User: What is the target, and where is the binding site?

Advisor: It is a nucleotidyltransferase from Actinomycetes. The site is a largely helical surface mixing basic, polar and hydrophobic side chains. All structures and binding effects described here are computed predictions, not measurements.

User: The starting design is a 68-residue minibinder.

Target: MILGVWSRSVAPSGDPDPMGGELTDRLVDEHTILQVVVGSRAFGLAGPGSDTDRRGVYALPAAAFWPLTKPAPHHEGPLPEQFRWEVERVCVLGLAANPNVLEVLHSPLVESCTPLGGELRDLTPAFLSRRVADTYLRYATAQFAKAQRGVERDGTPVWRHVTHLIRLLAAGGHLVRTGELVLDVGPDRDRLLALKAGALPWPEVVAWRNRLTDRLTADLERSPLPEHPDTDRVERWLVSVRRRSVGGPA

Starting binder: GISVKEFVELLAEGEEPLTYEEFVLLLFDMFEEYGTDGEISYNEDDDSEEFYNRLHDLFDRYERLRRR

With that binder as the baseline, is Glu21Ser with Phe59Asp predicted to be an improvement?

Advisor: No, a step backward. The binder's second helix loses a negative charge, and its third trades an aromatic ring for a carboxylate. Neither design can be placed reliably on the target, so contacts cannot explain the result.

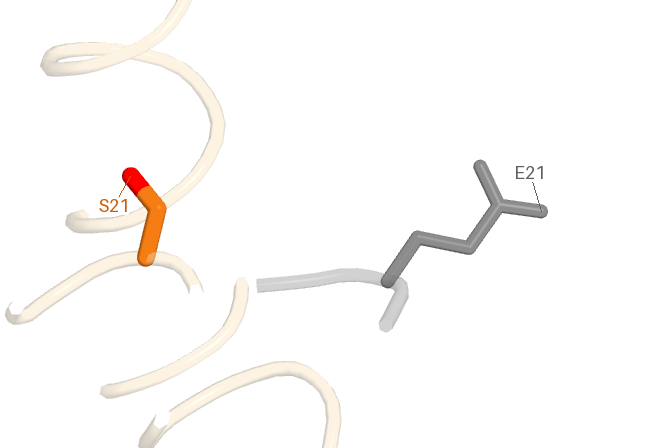
Glu21Ser, with the old binder laid onto the new pose, the old side chain gray and the new one orange; target residues, blue in close-ups, are too distant to appear. Each close-up shows one of several predicted models, with close polar atoms joined by dashes; a bond that most other predictions lack is treated as absent in the text.

User: Tighter or looser predicted binding after Glu21Arg and Glu39Gln?

Advisor: Looser. These reverse a charge on the second helix and neutralize one in a loop. A less negative binder may suit a basic site poorly, but that is a tentative inference without a dependable pose.

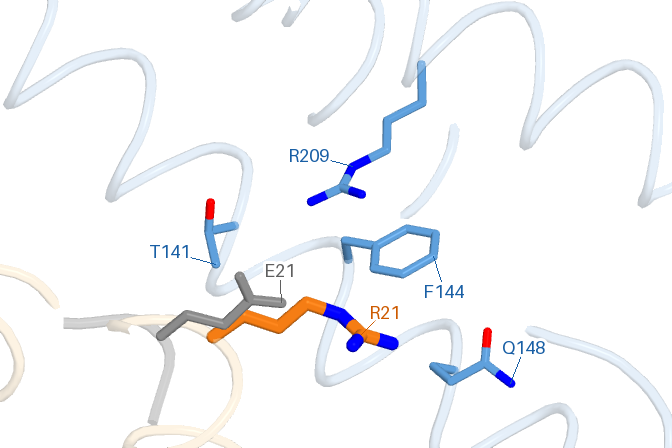
Glu21Arg with target Thr141, Phe144, Gln148 and Arg209.

User: What is the verdict on Glu50Gln, Tyr52Phe and Phe59Gln: a help, a hindrance or neither?

Advisor: A predicted hindrance. The third helix gives up a charge, a hydroxyl and an aromatic ring at once. Its placement remains uncertain, and no single mutation can be blamed.

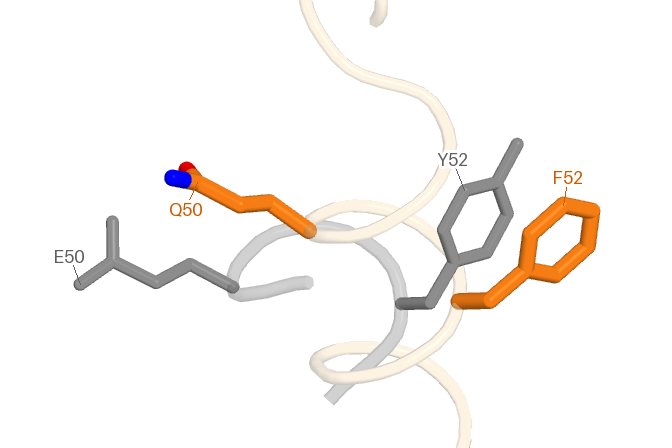
Tyr52Phe and Glu50Gln, with the old binder laid onto the new pose and no target residue near enough to draw.

User: Do Asp45Gln, Phe51Leu and Phe59Gln damage the interface?

Advisor: Yes, binding is expected to suffer. A loop acid becomes neutral, and the third helix loses two aromatic rings. Again there is no trustworthy complex to show why.

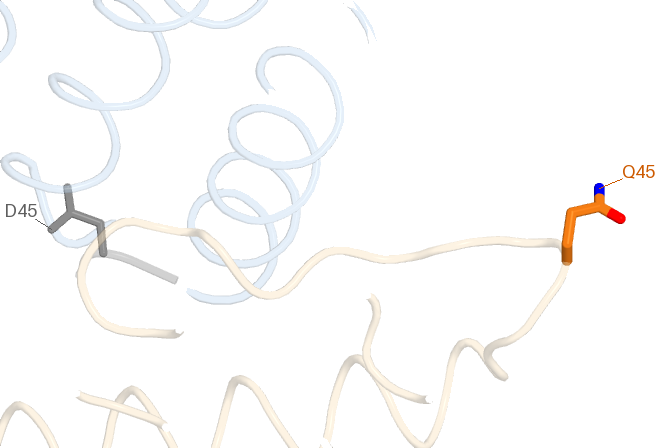
Asp45Gln, with the old binder laid onto the new pose and no target residue within drawing range.

User: Is the mutant with Glu32Gln and Asn43Asp predicted to improve on the baseline?

Advisor: No, it falls behind. A negative charge leaves the second helix and another appears in a loop, so net charge is unchanged. The binding geometry is too uncertain to supply a reason.

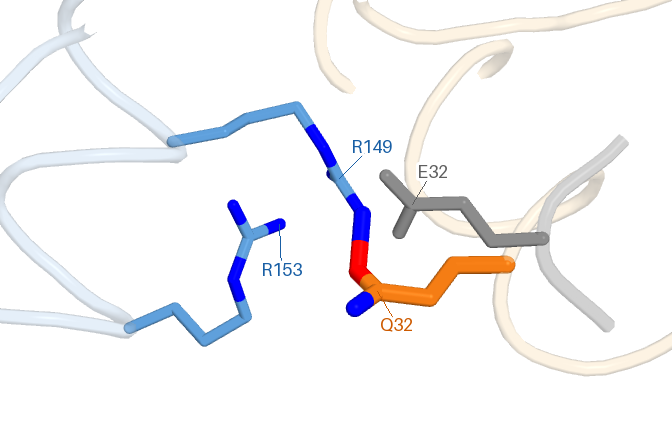
Glu32Gln with target Arg149 and Arg153.

User: Tighter or looser after Tyr20Met and Glu50Trp?

Advisor: Looser, by prediction. A flexible side chain replaces a ring on the second helix, and a bulky ring replaces an acid on the third. No reliable contacts emerge, and the starting design remains the baseline.

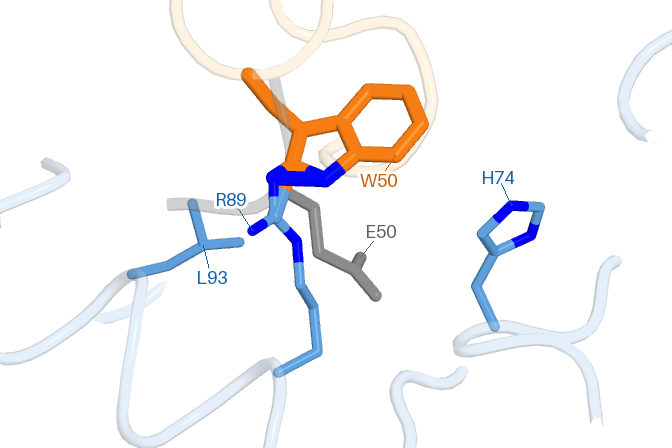
Glu50Trp with target His74, Arg89 and Leu93, the old binder laid onto the new pose.

User: Are Phe28Tyr and Asn53Phe a help, a hindrance or neither?

Advisor: A predicted help, and the binder now adopts a well-defined pose. On its second helix, Tyr28 hydrogen-bonds to the backbone of target Ala142 and rests against Ala145, Lys146 and Arg149. Tyrosine's hydroxyl offers a bond that phenylalanine cannot make.

On the third helix, Phe53 meets target Leu93, Ala96 and Asn98, a partly hydrophobic patch that plausibly suits a ring better than a small amide. The mutations arrive together, and both enter the baseline.

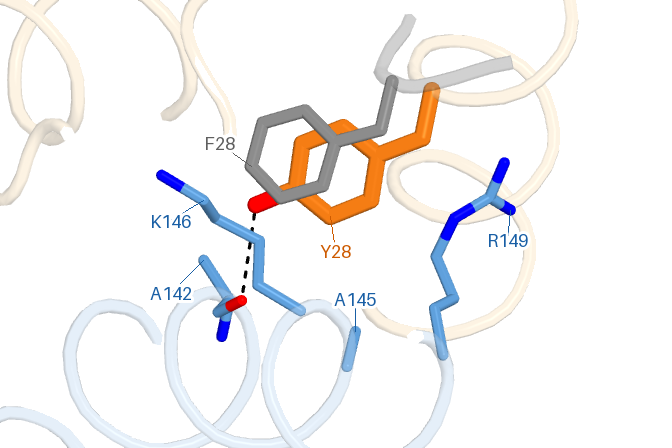
Phe28Tyr with target Ala142, Ala145, Lys146 and Arg149.

User: Do Val24Leu and Tyr52Leu damage the interface?

Advisor: Yes, predicted binding suffers badly, and the pose becomes uncertain. In the baseline, Val24 on the second helix touches target Ala142, while Tyr52 on the third lies against target Tyr139, Ala142, Gln143 and Lys146. Leucine may crowd the first spot or fail to fill the second. Neither mutation is kept.

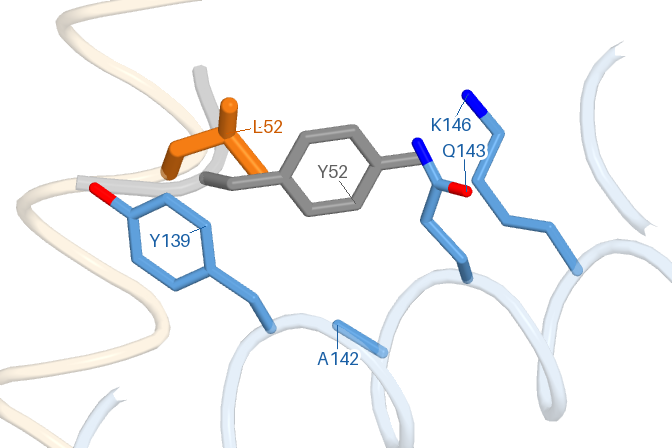
Tyr52Leu with target Tyr139, Ala142, Gln143 and Lys146, the mutant laid onto the earlier pose.

User: Is Glu49Pro with Asp57Glu predicted to be an improvement?

Advisor: Yes, an improvement. Both sit on the third helix. Glu49 touches target Asn100, whereas Pro49 also reaches target Leu3 and Tyr139. Proline offers a compact nonpolar ring and often fits well near a helix's start. Binder position 57 has no lasting contact before or after.

The pose also shifts, bringing binder Asp47 into a hydrogen bond with target Gln143 and binder Glu50 against target Leu3. The contacts point toward the proline without isolating it, and both mutations carry forward.

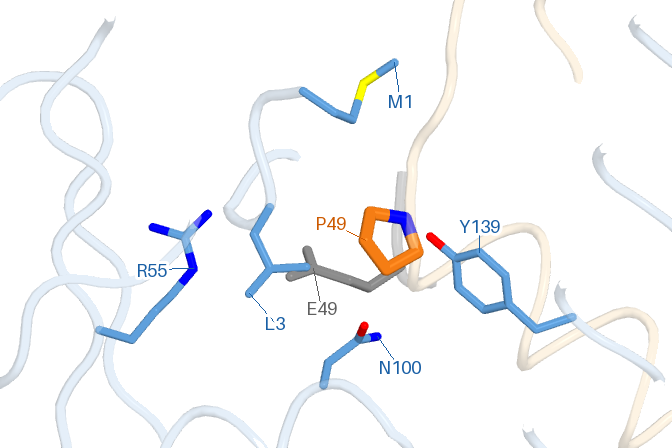
Glu49Pro with target Met1, Leu3, Arg55, Asn100 and Tyr139.

User: Tighter or looser after Leu18Asp, Tyr28Phe and Pro49Glu?

Advisor: Far looser in the prediction, with no settled placement. Binder position 28 loses the hydroxyl that bonds to target Ala142, and position 49 loses its proline ring. Binder Leu18, in a loop, has no regular target partner, though a charge there might disturb the fold. An earlier baseline holds its pose with Glu49, so that reversal alone seems an insufficient explanation.

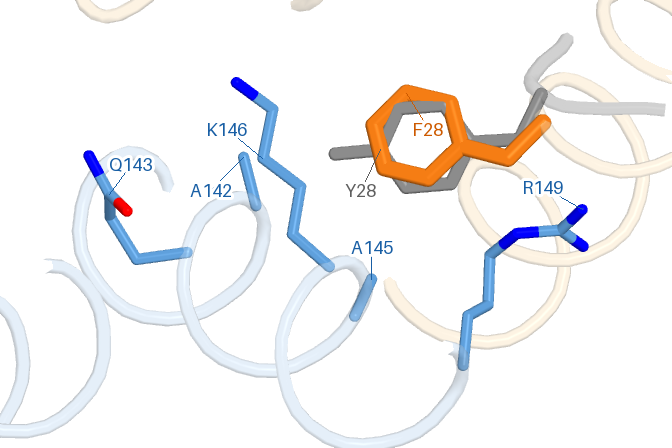
Tyr28Phe with target Ala142, Gln143, Ala145, Lys146 and Arg149.

User: What is the verdict on Tyr28Gln, Asp47Tyr and Pro49Val?

Advisor: A large predicted hindrance, and the binder again lacks a clear pose. Each mutation replaces an interface residue: Tyr28 beside target Ala142, the loop's Asp47 beside target Gln143 and His161, and Pro49 beside target Leu3, Asn100 and Tyr139. Lost rings or extra bulk in the loop could be responsible. The baseline stands.

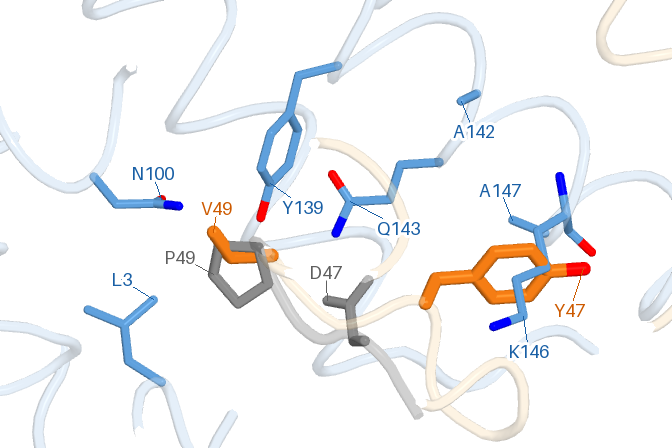
Asp47Tyr and Pro49Val with target residues including Leu3, Asn100, Tyr139 and Gln143, the mutant laid onto the earlier pose.

User: Do Pro49Glu and Phe53Asn damage the interface?

Advisor: Yes, modelled binding suffers despite new polar contacts. Binder Glu49 forms a salt bridge with target Arg55 and still touches Asn100, but loses Leu3 and Tyr139. Binder Asn53 hydrogen-bonds to target Asn98 and Tyr139, replacing the ring's contacts with Leu93, Asn98 and Pro99.

As the pose moves, binder Asp47 pairs with target Arg160, binder Glu50 leaves target Leu3, and binder His56 trades target Thr135 and Arg138 for Tyr139. The new bonds apparently do not repay what is lost. A defined pose does survive with only Phe28Tyr and Asp57Glu separating this mutant from the start, which suggests that Tyr28 helps anchor it.

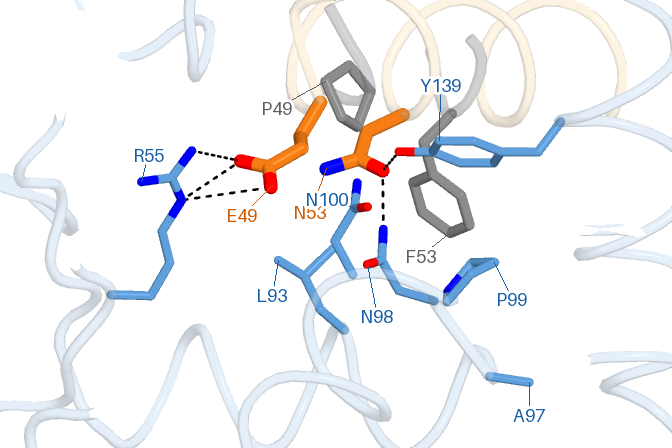
Phe53Asn and Pro49Glu with target residues including Arg55, Leu93, Asn98, Asn100 and Tyr139.

User: Is the mutant with Leu25Asn, Glu44Pro and Ser48Asn predicted to beat the baseline?

Advisor: Yes, by a wide margin. On the second helix, Asn25 hydrogen-bonds to target Arg149, which leucine only leans against. In the loop, Pro44 gives up glutamate's salt bridge to target Arg153 and just grazes that residue and Lys146. Binder Asn48 loses serine's faint contacts with target Met1 and Tyr139.

The pose adjusts, and binder Asp45 and Asp46 gain salt bridges to target Arg153 and Lys146, respectively. Binder Asp60 escapes the like charge of target Asp134, while binder Glu50 leaves target Leu3. Proline may shape the loop so that its acids face the target, but the gain belongs to the whole set. All three join the baseline.

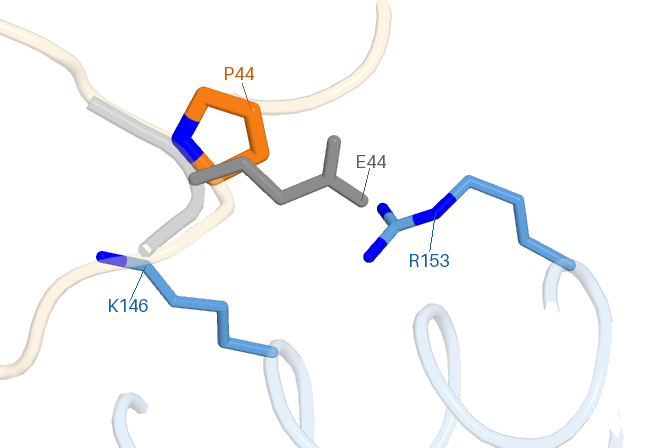
Glu44Pro with target Lys146 and Arg153.

User: Tighter or looser after Glu39Asp and His56Ala?

Advisor: Much looser, as modelled. His56, on the binder's third helix, fits against target Thr135 and Arg138 and hydrogen-bonds to the arginine. Alanine retains only a packing contact with Arg138. The binder also shifts, breaking the salt bridges from its Asp45 and Asp46. Loop position 39 has no persistent target contact in either form, so losing histidine is the more visible explanation.

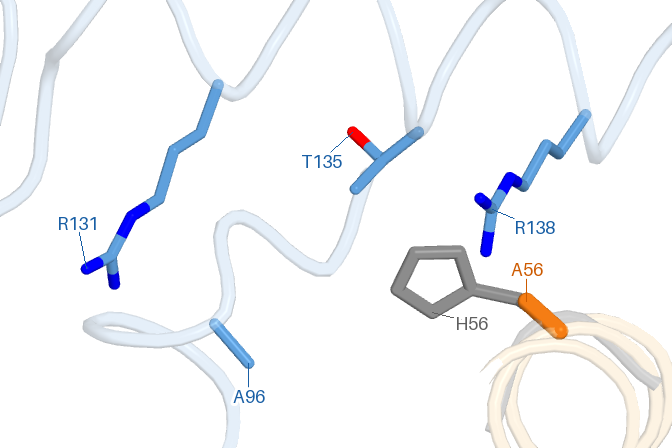
His56Ala with target Ala96, Arg131, Thr135 and Arg138.

User: Are Phe51Leu, His56Ala and Phe59Tyr a help, a hindrance or neither?

Advisor: A predicted hindrance. All lie on the third helix. Position 51 skims target Lys146 either way, and either ring at 59 rests on target Arg138. Ala56, however, scarcely reaches that arginine, losing the hydrogen bond and the contact with target Thr135. A new salt bridge between binder Glu21 and target Arg209 apparently does not compensate, so the baseline stays.

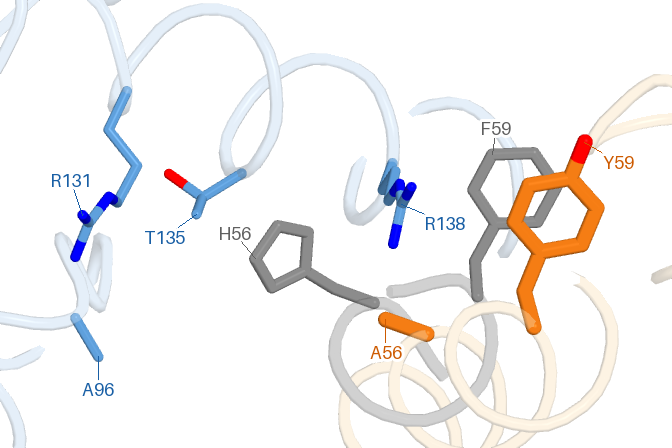
His56Ala and Phe59Tyr with target Ala96, Arg131, Thr135 and Arg138.

User: Do Glu39Asp, Asn43Ser and His56Ala damage the interface?

Advisor: Yes, predicted binding suffers greatly. Binder Ala56 again only brushes target Arg138. In the loop, Ser43 lacks the backbone hydrogen bond that Asn43 makes to target Lys146, and position 39 still has no stable partner. The pose shifts, separating binder Asp45 from target Arg153 and binder Tyr52 from target Lys146.

Every mutant containing His56Ala fares worse, though none isolates it. The two that include Glu39Asp fall furthest, so that mutation may disturb the loop indirectly.

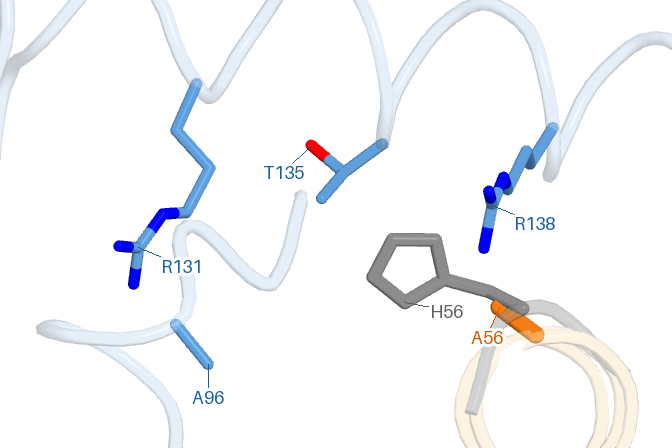
His56Ala with target Ala96, Arg131, Thr135 and Arg138.

User: Which design is best overall?

Advisor: The one carrying Leu25Asn, Phe28Tyr, Glu44Pro, Ser48Asn, Glu49Pro, Asn53Phe and Asp57Glu. It is predicted to bind far better than the start, with a confidently modelled interface.

Final binder: GISVKEFVELLAEGEEPLTYEEFVNLLYDMFEEYGTDGEISYNPDDDNPEFYFRLHELFDRYERLRRR

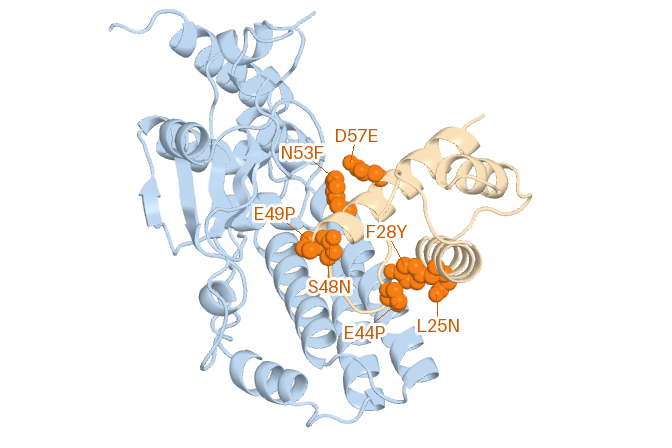
The final complex, with the target pale blue, the binder pale orange and side chains that differ from the start as orange spheres.

User: What does this target want from a binder?

Advisor: The predictions favor an aromatic center spread over two helices. Binder Tyr28 reaches the backbone of target Ala142, binder Tyr52 covers the surface from target Tyr139 to Lys146, and binder Phe53 meets target Leu93, Asn98 and Tyr139. Beside these rings, the favored binder has compact Val24 and Pro49, with Asn25 and His56 hydrogen-bonding to target Arg149 and Arg138.

Around that center, they favor acids facing the target's bases. Binder Asp29 and Glu32 pair with target Arg149, binder Asp45 and Asp46 with target Arg153 and Lys146, and binder Asp60 and Glu63 with target Arg138, with Asp60 also reaching target Arg131. The loop does best with Pro44 and Asn48, its Asp47 bonding to target Gln143 and His164.

They disfavor combinations that strip the central rings, shrink His56 to alanine or put bulk at Asp47, and an added salt bridge does not guarantee a gain. Because the mutations all come in groups, these preferences for individual positions remain inferences.